# An Antibody on the Active-Site Face of a Glutaredoxin

## The surface under the binder

Picture a small, mixed surface: an exposed tryptophan, a proline and a tyrosine beside it, and charged residues around the rim. This was the face of our target, a bacterial glutaredoxin, that the antibody covered. It includes the Cys-Pro-Tyr-Cys motif, the redox active site of this protein family.

Every structure here was computed, and so was every verdict on binding; nothing was measured in a laboratory.

Target sequence: MPPVVIYTTAWCPYCIRAKQLLQRKGVDFQEIACDGKPELRAELARKAGSTTVPQIWIGETHVGGCDDLHALERAGKLDALLSA

Starting antibody, heavy then light variable domain: VH: EVQLQQSGAELVRPGASVKLSCTASGFSVKLYVMHWVKQRPEQGLEWIGRILPINGLTEYDPSFQGKATITADTSSNTAYLELSSLTSEDTAVYYCTRYDGYDGGTEIYWGQGTSVTVSS VL: DIQMTQSPASLSASVGETVTITCRASGNIGNYLAWYQQKQGKSPQLLVYNANKLDDGVPSRFSGSGSGTQYSLKINSLQPEDFGSYYCQHYDEDGRFTFGGGTKLEVK

Here is the predicted structure of the unmutated complex.
């Protein structure tokens, strides 16, 4: 199972929603909390092209944010990505 | 469209408690942060606190710790403000608001306000 | 914690005049600032958000400006419906709301 990483902040409802989907899939994800850490937001700009949260990686694949994660689920593609 | 409908005016006795409601339409409270604001007569606006209804996280201004309790019920799409041990200082209009800072900070919506009068 | 200092506390003006209300923040707030109009007995109504963007339906005689710690609301050519109270508000992406003390705009 590939590593799953999610960048979040505490008061972000979409971060909670994304984590809930991953939890329903039984994923043991690594959460990187960005609260009060502007260097982590700058890192997101370099790695993701966006400073917004959430930002999600599954293995080497940058999935994107909460909407992108749910789009993969609706398309039936999330389970395969998690199994690679 | 987006609306925040607050409960009706309250006339209460000192020492009592009151629970105010704020029901959302046009959006799910689960996806936003909800705030409460107090305005006493002839006074400015005071932030009471906020709730993230999806997980129940709350934060209060220190001056409202022990006075205010903010809750939400995502199944009824409603946020609540409970005020305890009422005194004349609690006589005010109370507003709920929705602020969406994660969507560029452009969507700030206010309820119509609930008047609370503590008679003493 | 950010504090907002709004001035003047009250202001008298005539229809047709131009007025300016100011807010000073205790630290840089990055244009996370709104202006509200409040009529007696009504909820606050958003006029300006992000320091200088007019909310939908707000007349163009209203304008917001400023940066850093210093912000202003300007009302050109006052109309009778513009009298009432005005508030600035700082908001942040992780945050608390902080309100200025308000300005009561009265007809001279």
């Amino acid at each position: 199972m590939p590593p799953v990483v999610i960048y979040t902040t505490a008061w972000c409802p979409y971060c909670i929603r994304a984590k809930q989907l991953l939890q329903r899939k039984g994923v043991d994800f690594q959460e990187i909390a960005c609260d009060g850490k502007p260097e982590l937001r700058a890192e997101l700009a370099r790695k993701a092209g966006s400073t917004t949260v959430p930002q999600i990686w599954i293995g080497e694949t940058h999935v994107g944010g909460c909407d992108d994660l749910h789009a993969l689920e609706r398309a039936g593609k999330l389970d395969a990505l998690l199994s690679a | 469209e987006v609306q925040l409908q607050q409960s009706g005016a309250e006339l209460v006795r000192p020492g009592a408690s009151v629970k105010l409601s704020c029901t959302a339409s046009g959006f799910s409270v689960k996806l936003y942060v909800m705030h409460w604001v107090k305005q006493r007569p002839e006074q400015g606006l005071e932030w009471i606190g906020r709730i993230l209804p999806i997980n129940g996280l709350t934060e209060y201004d220190p001056s409202f710790q022990g006075k205010a309790t903010i809750t939400a019920d995502t199944s009824s799409n409603t946020a609540y403000l409970e005020l305890s041990s009422l005194t004349s200082e609690d006589t005010a209009v109370y507003y709920c608001t929705r602020y969406d800072g994660y969507d560029g900070g452009t969507e700030i919506y206010w309820g119509q306000g609930t008047s609370v009068t503590v008679s003493s | 914690d950010i504090q907002m200092t709004q001035s003047p506390a009250s202001l008298s003006a005539s229809v047709g005049e131009t007025v300016t209300i100011t807010c000073r923040a205790s630290g840089n707030i990055g244009n996370y600032l709104a202006w509200y109009q409040q009529k007696q007995g009504k909820s606050p109504q958003l006029l300006v958000y992000n320091a200088n963007k007019l909310d939908d339906g707000v007349p163009s005689r209203f304008s917001g400006s400023g940066s850093g710690t210093q912000y202003s609301l300007k009302i050109n050519s006052l109309q009778p419906e513009d009298f009432g109270s005005y508030y600035c508000q700082h908001y942040d992406e992780d945050g608390r709301f902080t309100f200025g003390g308000g300005t009561k705009l009265e007809v001279k």

Residues are numbered sequentially along each chain, not by an antibody scheme. In the starting model, heavy Leu52 lay against the target's Trp11 and Pro13, and heavy Val33, Arg50, Leu57 and Glu59 also met Trp11. Heavy Ile54 reached Pro13, Ile16 and Arg17. On the light side, Glu93 formed a salt bridge with the target's Arg41, while Asp94 sat near Asp35, another negative charge. That was our first baseline.

## The tryptophan patch and the second heavy loop

The first candidate carried heavy Leu52Phe + Thr58Ile + Asp103Glu. Leu52 covered the target's Trp11 and Pro13, Thr58 only grazed Trp11, and Asp103 had no lasting contact. Against the target, this trio was predicted to make for a better binder, so it became the baseline. Phe52 now spanned Ala10, Trp11, Cys12, Pro13 and Ile16, Glu103 met Tyr14, and Ile58 still only grazed Trp11. The binder also shifted on the target. The larger aromatic ring probably suited this patch, though three mutations arrived together.

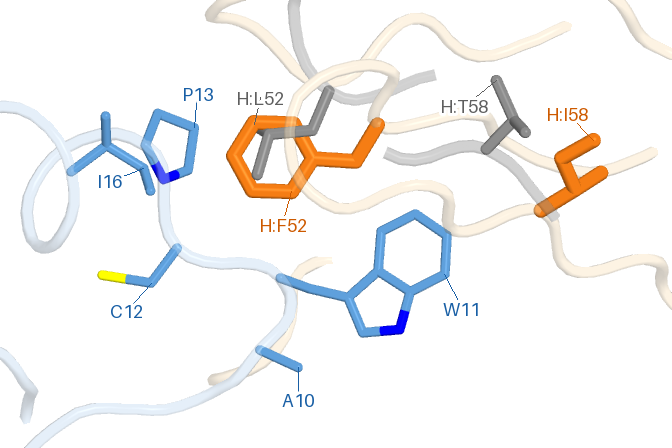
Heavy Leu52Phe and Thr58Ile near target residues Ala10, Trp11, Cys12, Pro13 and Ile16, with old side chains gray, new ones orange and the target blue. In every panel, a dashed line is a polar contact in that particular model; the text counts only contacts that most of the models share.

Next came heavy Phe52Arg + heavy Asp100Glu + light Tyr32Glu + light Asp94Glu. Phe52 had that broad contact, heavy Asp100 lay against Tyr14, light Tyr32 brushed Thr52, and light Asp94 bridged to Arg41 while sitting near Asp35. Basically, the set pushed predicted binding downward, and a long way. The baseline stayed. The model gave no trustworthy placement, so there were no new contacts to read. One plausible problem was a charged arginine replacing an aromatic ring on a largely nonpolar patch.

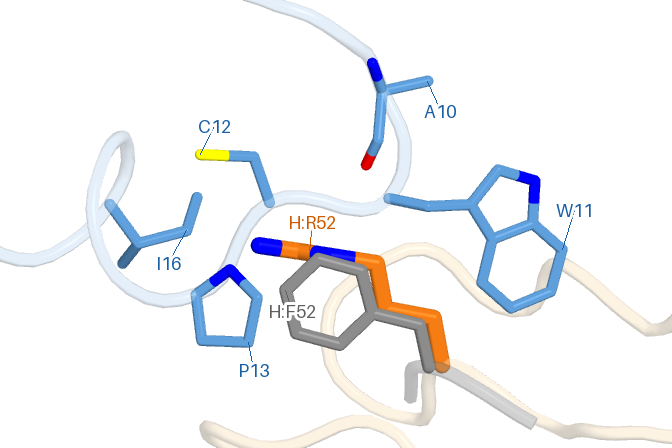
Heavy Phe52Arg, with the variant laid onto the earlier design's pose, near target residues Ala10, Trp11, Cys12, Pro13 and Ile16.

The following candidate had heavy Val33Ile + heavy Phe52Lys + light Tyr32His. Val33 touched the target's Trp11 and Pro13, Phe52 covered its five residues, and light Tyr32 grazed Thr52. With these mutations, the binder appeared, by prediction, to bind the target much less tightly, and the baseline held. Ile33 met Trp11 and Ile16. Lys52 still touched those two and hydrogen-bonded to the backbone of Ala10, but sat near the target's Lys19. Light His32 made no lasting contact, and the binder shifted. Two nearby positive charges may have contributed.

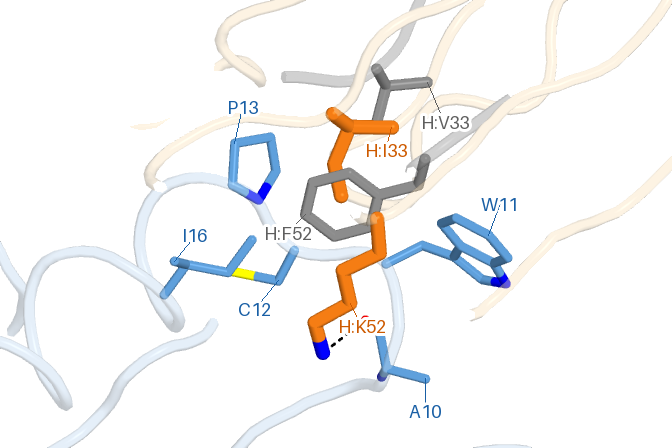
Heavy Phe52Lys and Val33Ile near target residues Ala10, Trp11, Cys12, Pro13 and Ile16.

## From the loop tip to the light chain

Now to heavy Ile54Asn + heavy Asn55Ser + light Asp94Phe. Ile54 lay against the target's Ile16, the Asn55 side chain hydrogen-bonded to the backbone of Ala10, and light Asp94 bridged to Arg41 close to Asp35. Predicted binding verdict, with all three in the binder: worsened, by a large margin. The baseline did not move. Asn54 and Ser55 made only slight contacts, and light Phe94 leaned on Gly36 without the bridge to Arg41. Losing a charge pair is a reasonable suspect, but the set cannot isolate it.

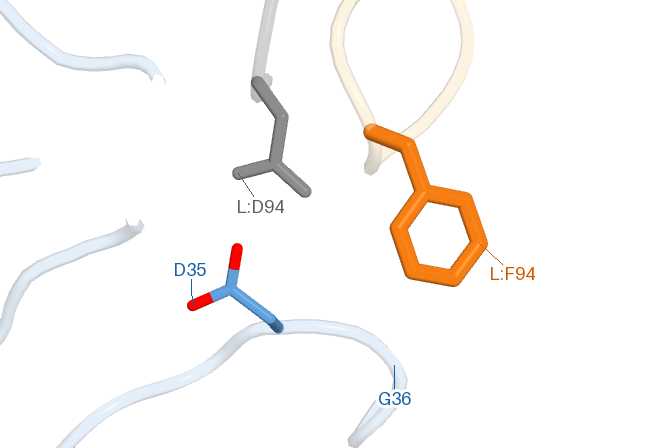
Light Asp94Phe, with the old binder laid onto the new pose, near target residues Asp35 and Gly36.

Another candidate combined heavy Asn55Ala + heavy Gly101Asp + heavy Tyr102His + light Glu93Ile. Asn55 held the hydrogen bond to Ala10's backbone, Gly101 had no lasting contact, Tyr102 grazed Tyr14, and light Glu93 bridged to the target's Arg41. Note: this set was expected to strengthen the complex with the target, and it became the new baseline. Ala55 grazed Ile16, Asp101 grazed Thr52, His102 settled against Tyr14, and light Ile93 covered Arg41 and Val53. Heavy Tyr32 gained Pro13, while Phe52 lost Ala10 and Glu103 lost Tyr14. With a hydrogen bond and a salt bridge gone, the contacts did not clearly explain the gain.

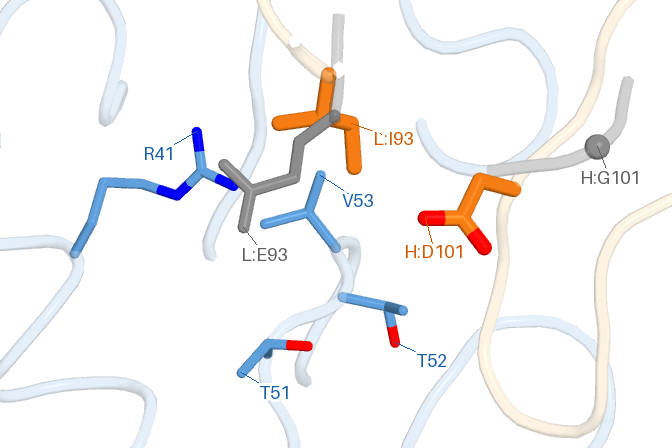
Light Glu93Ile and heavy Gly101Asp near target residues Arg41, Thr51, Thr52 and Val53.

## Back under the tryptophan

Heavy Val33Gly + Ile51Ala + Phe52Tyr came next. Val33 met the target's Trp11 and Pro13, Ile51 grazed Trp11, and Phe52 covered Trp11, Cys12, Pro13 and Ile16. Once these were in the sequence, predicted affinity was far lower, and the baseline remained. No reliable placement emerged, so the new contacts stayed unknown. Glycine and alanine removed nonpolar bulk, which may have mattered; the effect of tyrosine's added hydroxyl could not be separated.

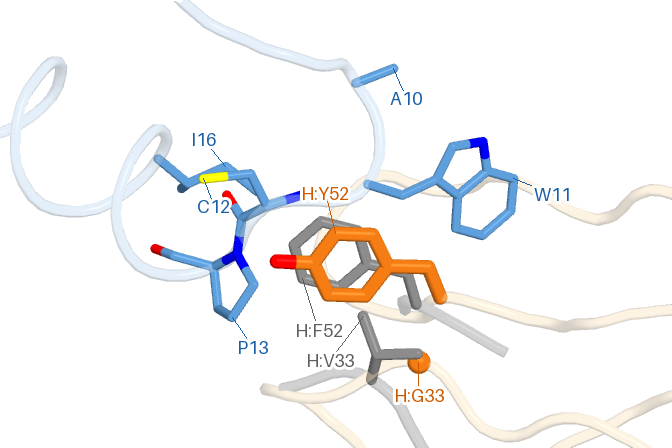
Heavy Phe52Tyr and Val33Gly near target residues Ala10, Trp11, Cys12, Pro13 and Ile16.

We then looked at heavy Arg50Leu + heavy Phe52Ile + light Tyr32Pro. Arg50 rested on the target's Trp11, Phe52 kept its four-residue contact, and light Tyr32's side chain hydrogen-bonded to the backbone of Thr51. Against the target, the trio was predicted to make for a much worse binder. The baseline was kept. Again the model could not settle on a placement. Isoleucine is nonpolar but has no aromatic ring, which may have counted here.

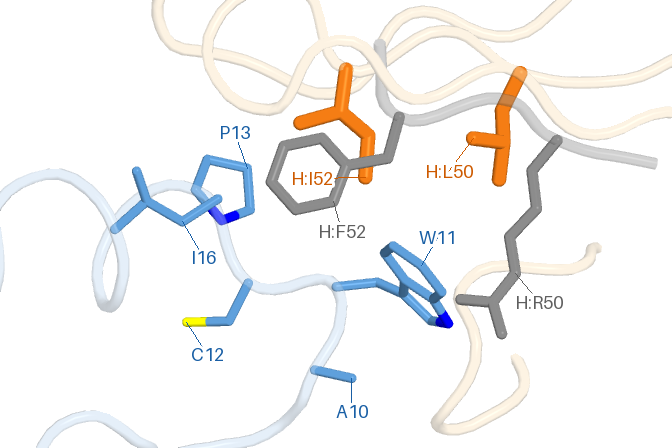
Heavy Phe52Ile and Arg50Leu near target residues Ala10, Trp11, Cys12, Pro13 and Ile16.

## The third heavy loop and the charged rim

This candidate held heavy Arg50Glu + heavy Glu103Asp + light Asp94Arg. Arg50 lay on the target's Trp11. Glu103 hydrogen-bonded to Thr52 through its own backbone and to Gly65's backbone through its side chain, though it sat near the negative Asp68. Light Asp94 was near Asp35. Basically, the set pushed predicted binding sharply downward, leaving the baseline as it was. Glu50 still lay on Trp11, light Arg94 only grazed Trp11, and heavy Glu107 gained a hydrogen bond to Tyr14. Asp103 kept its negative neighbor but lost both hydrogen bonds; its shorter side chain may explain the loss at Gly65.

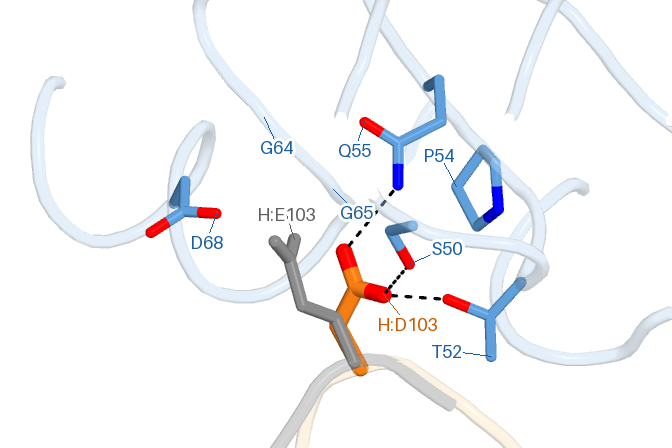
Heavy Glu103Asp near target residues Ser50, Thr52, Pro54, Gln55, Gly64, Gly65 and Asp68.

Then came heavy Asp100Val + light Tyr32Leu + light Asp94Asn. Asp100 grazed the target's Pro13 and Tyr14, light Tyr32 held Thr51's backbone, and light Asp94 sat by Asp35. With this set, the binder appeared, by prediction, to bind the target less tightly, so the baseline carried on. Val100 nestled against Tyr14, and light Asn94 lightly touched Thr9, Trp11, Asp35 and Arg41. Light Leu32 had no lasting contact; its side chain cannot hydrogen-bond, a likely part of the cost.

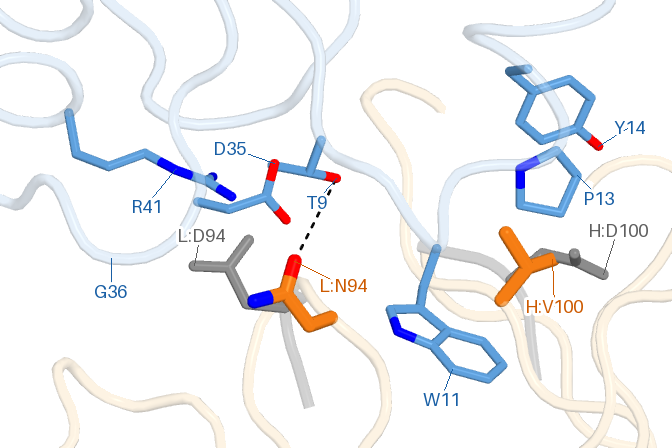
Light Asp94Asn and heavy Asp100Val near target residues Thr9, Trp11, Pro13, Tyr14, Asp35, Gly36 and Arg41.

## The light-chain edge

Here we had heavy Tyr32Arg + light Ile93Val + light Asp94Leu. Heavy Tyr32 touched the target's Pro13 and hydrogen-bonded to Arg17, light Ile93 covered Arg41 and Val53, and light Asp94 neighbored Asp35. Predicted binding verdict, with the trio in the binder: worsened. The baseline was unchanged. Heavy Arg32 kept Pro13 but hydrogen-bonded to Tyr14 instead, light Val93 only grazed Arg41, and light Leu94 lay against Asp35. A nonpolar side chain beside a charged one was probably a poor match.

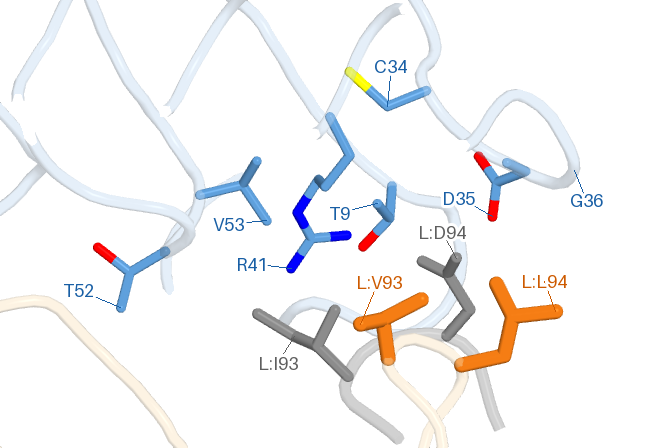
Light Asp94Leu and Ile93Val near target residues Thr9, Cys34, Asp35, Gly36, Arg41, Thr52 and Val53.

The next set was heavy Leu57Thr + light Ile93Leu + light Asp94Lys. Leu57 covered the target's Ala10 and Trp11; the two light residues held the positions just described for the baseline. Note: this set was expected to weaken the complex with the target considerably, and the baseline stood. Thr57 kept Trp11 but lost Ala10. Light Leu93 grazed Thr9, Asp35 and Arg41, and light Lys94 only grazed Trp11 and Asp35, despite its charge being opposite to the aspartate's. Threonine's smaller, more polar side chain may have cost some nonpolar contact.

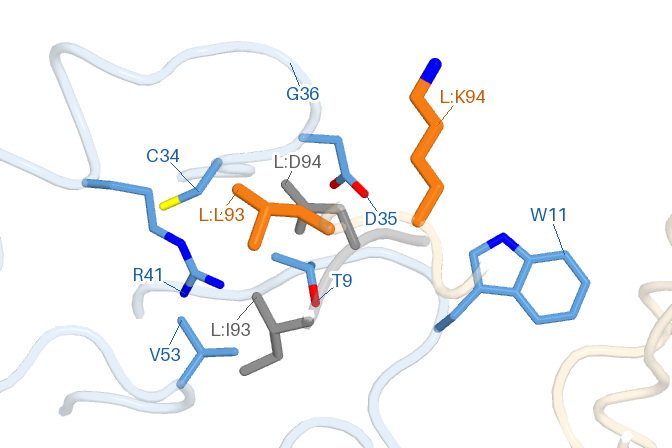
Light Ile93Leu and Asp94Lys near target residues Thr9, Trp11, Cys34, Asp35, Gly36, Arg41 and Val53.

After that, heavy Arg50Lys + heavy Leu57Phe + light Asp94Asn. Arg50 sat on the target's Trp11, Leu57 on Ala10 and Trp11, and light Asp94 near Asp35. Once these were in the sequence, predicted affinity was far lower, and the baseline stayed. Yet Lys50 and Phe57 kept the same partners, and light Asn94 grazed Trp11 and Asp35. The contacts did not explain so large a drop.

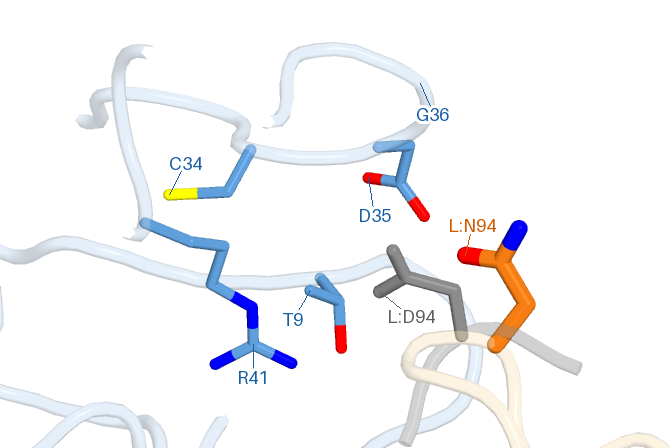
Light Asp94Asn near target residues Thr9, Cys34, Asp35, Gly36 and Arg41.

## The tryptophan patch and the outer rim

We returned to the heavy chain with Arg50Met + Ile51Leu + Leu57Val. Arg50 and Leu57 both covered the target's Trp11, Leu57 also reached Ala10, and Ile51 grazed Trp11. Against the target, this trio was predicted to make for a much worse binder, and the baseline held. Met50 and Leu51 kept their partners, Val57 lost Ala10, and Phe52 picked it up. Valine's smaller size may explain its lost contact, but hardly the whole drop.

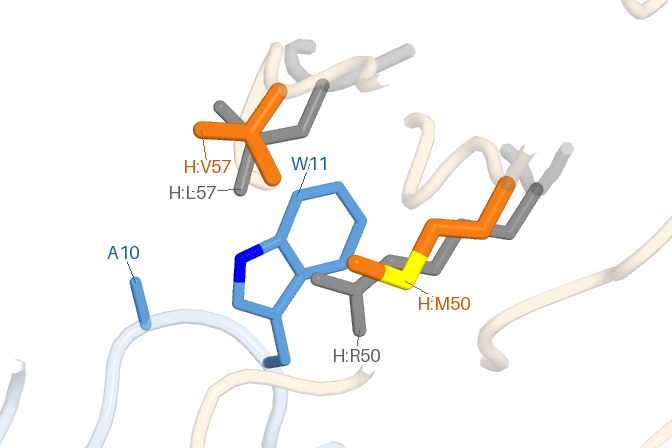
Heavy Leu57Val and Arg50Met near target residues Ala10 and Trp11.

Heavy Ile51Val + Phe52Thr + Leu57Gly followed. Ile51 grazed the target's Trp11, Phe52 spanned Trp11, Cys12, Pro13 and Ile16, and Leu57 met Ala10 and Trp11. Basically, the trio pushed predicted binding far downward; the baseline was retained. The binder had no dependable placement. The likely reason was the nonpolar bulk removed from the patch.

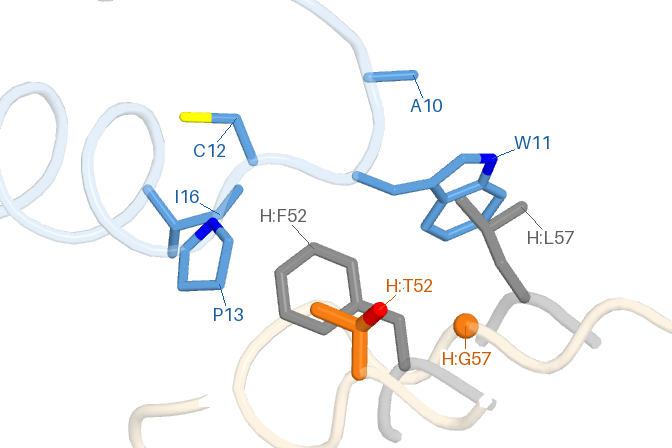
Heavy Phe52Thr and Leu57Gly near target residues Ala10, Trp11, Cys12, Pro13 and Ile16.

Then we took heavy Leu31Asp + heavy Gly105Lys + light Ile93Glu. Leu31 grazed the target's Pro13, Gly105 had no lasting contact, and light Ile93 covered Arg41 and Val53. With these mutations, the binder appeared, by prediction, to bind the target more tightly, and the set became the baseline. Asp31 still grazed Pro13, and Lys105 still lacked a lasting contact. Light Glu93 restored the salt bridge with Arg41, a sensible match of opposite charges. Heavy His102 also gained a hydrogen bond to Asp67, and heavy Glu107 one to Tyr14.

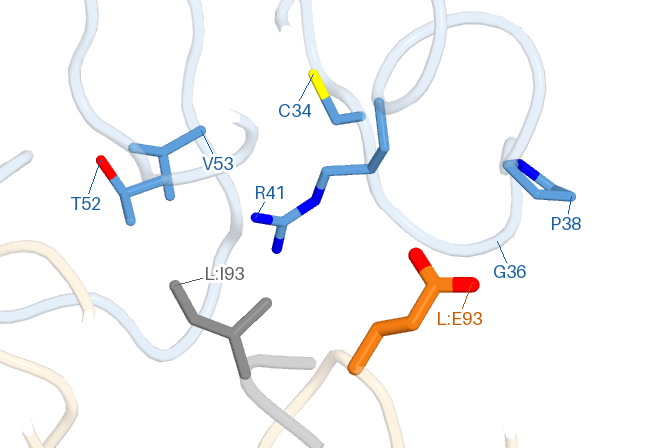
Light Ile93Glu near target residues Cys34, Gly36, Pro38, Arg41, Thr52 and Val53.

That was the final candidate and the best overall, predicted to bind far better than the start. Its eight net changes were all in the heavy chain, since light position 93 had returned to glutamate.

Final design, heavy then light variable domain: VH: EVQLQQSGAELVRPGASVKLSCTASGFSVKDYVMHWVKQRPEQGLEWIGRIFPIAGLIEYDPSFQGKATITADTSSNTAYLELSSLTSEDTAVYYCTRYDDHEGKTEIYWGQGTSVTVSS VL: DIQMTQSPASLSASVGETVTITCRASGNIGNYLAWYQQKQGKSPQLLVYNANKLDDGVPSRFSGSGSGTQYSLKINSLQPEDFGSYYCQHYDEDGRFTFGGGTKLEVK

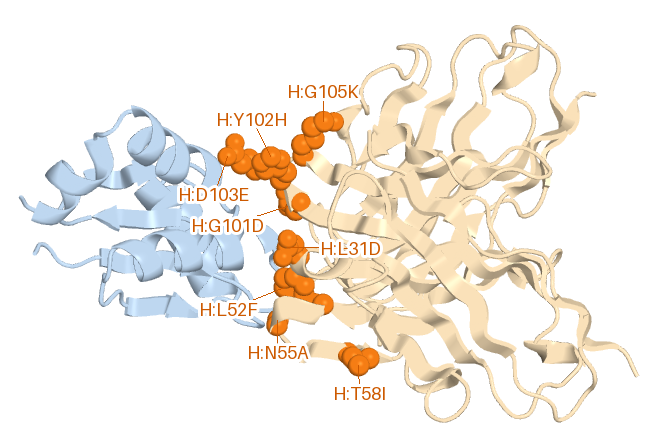
The whole final complex, with the target pale blue, the binder pale orange and the side chains that differ from the start shown as orange spheres.

## What this target wants from a binder

The predictions favored a heavy chain built around the target's Trp11. At heavy 52 they favored phenylalanine: arginine, lysine, tyrosine, isoleucine and threonine all appeared in sets that fell far behind. Around it, valine at 33, arginine at 50, isoleucine at 54 and leucine at 57 were the residues to keep. Even close relatives at 50 and 57 came with large predicted losses, though never alone.

Toward the target's Tyr14 and Asp67, histidine at heavy 102 and glutamate at heavy 103 belonged to the best design. Heavy 55 looked less strict, since alanine arrived in a winning set despite a lost hydrogen bond.

On the light chain, the predictions favored tyrosine at 32 and glutamate at 93, facing Arg41. Isoleucine at 93 also featured in an improved set, so the salt bridge was helpful rather than proven essential. Aspartate at 94 was best left alone: every replacement came in a losing set, although its negative neighbor, Asp35, made that hard to explain.

What to avoid, then, was charge or lost bulk at heavy 52, and casual trimming around Trp11. Because the mutations always came in groups, these remain leanings, and single changes would be the way to test them.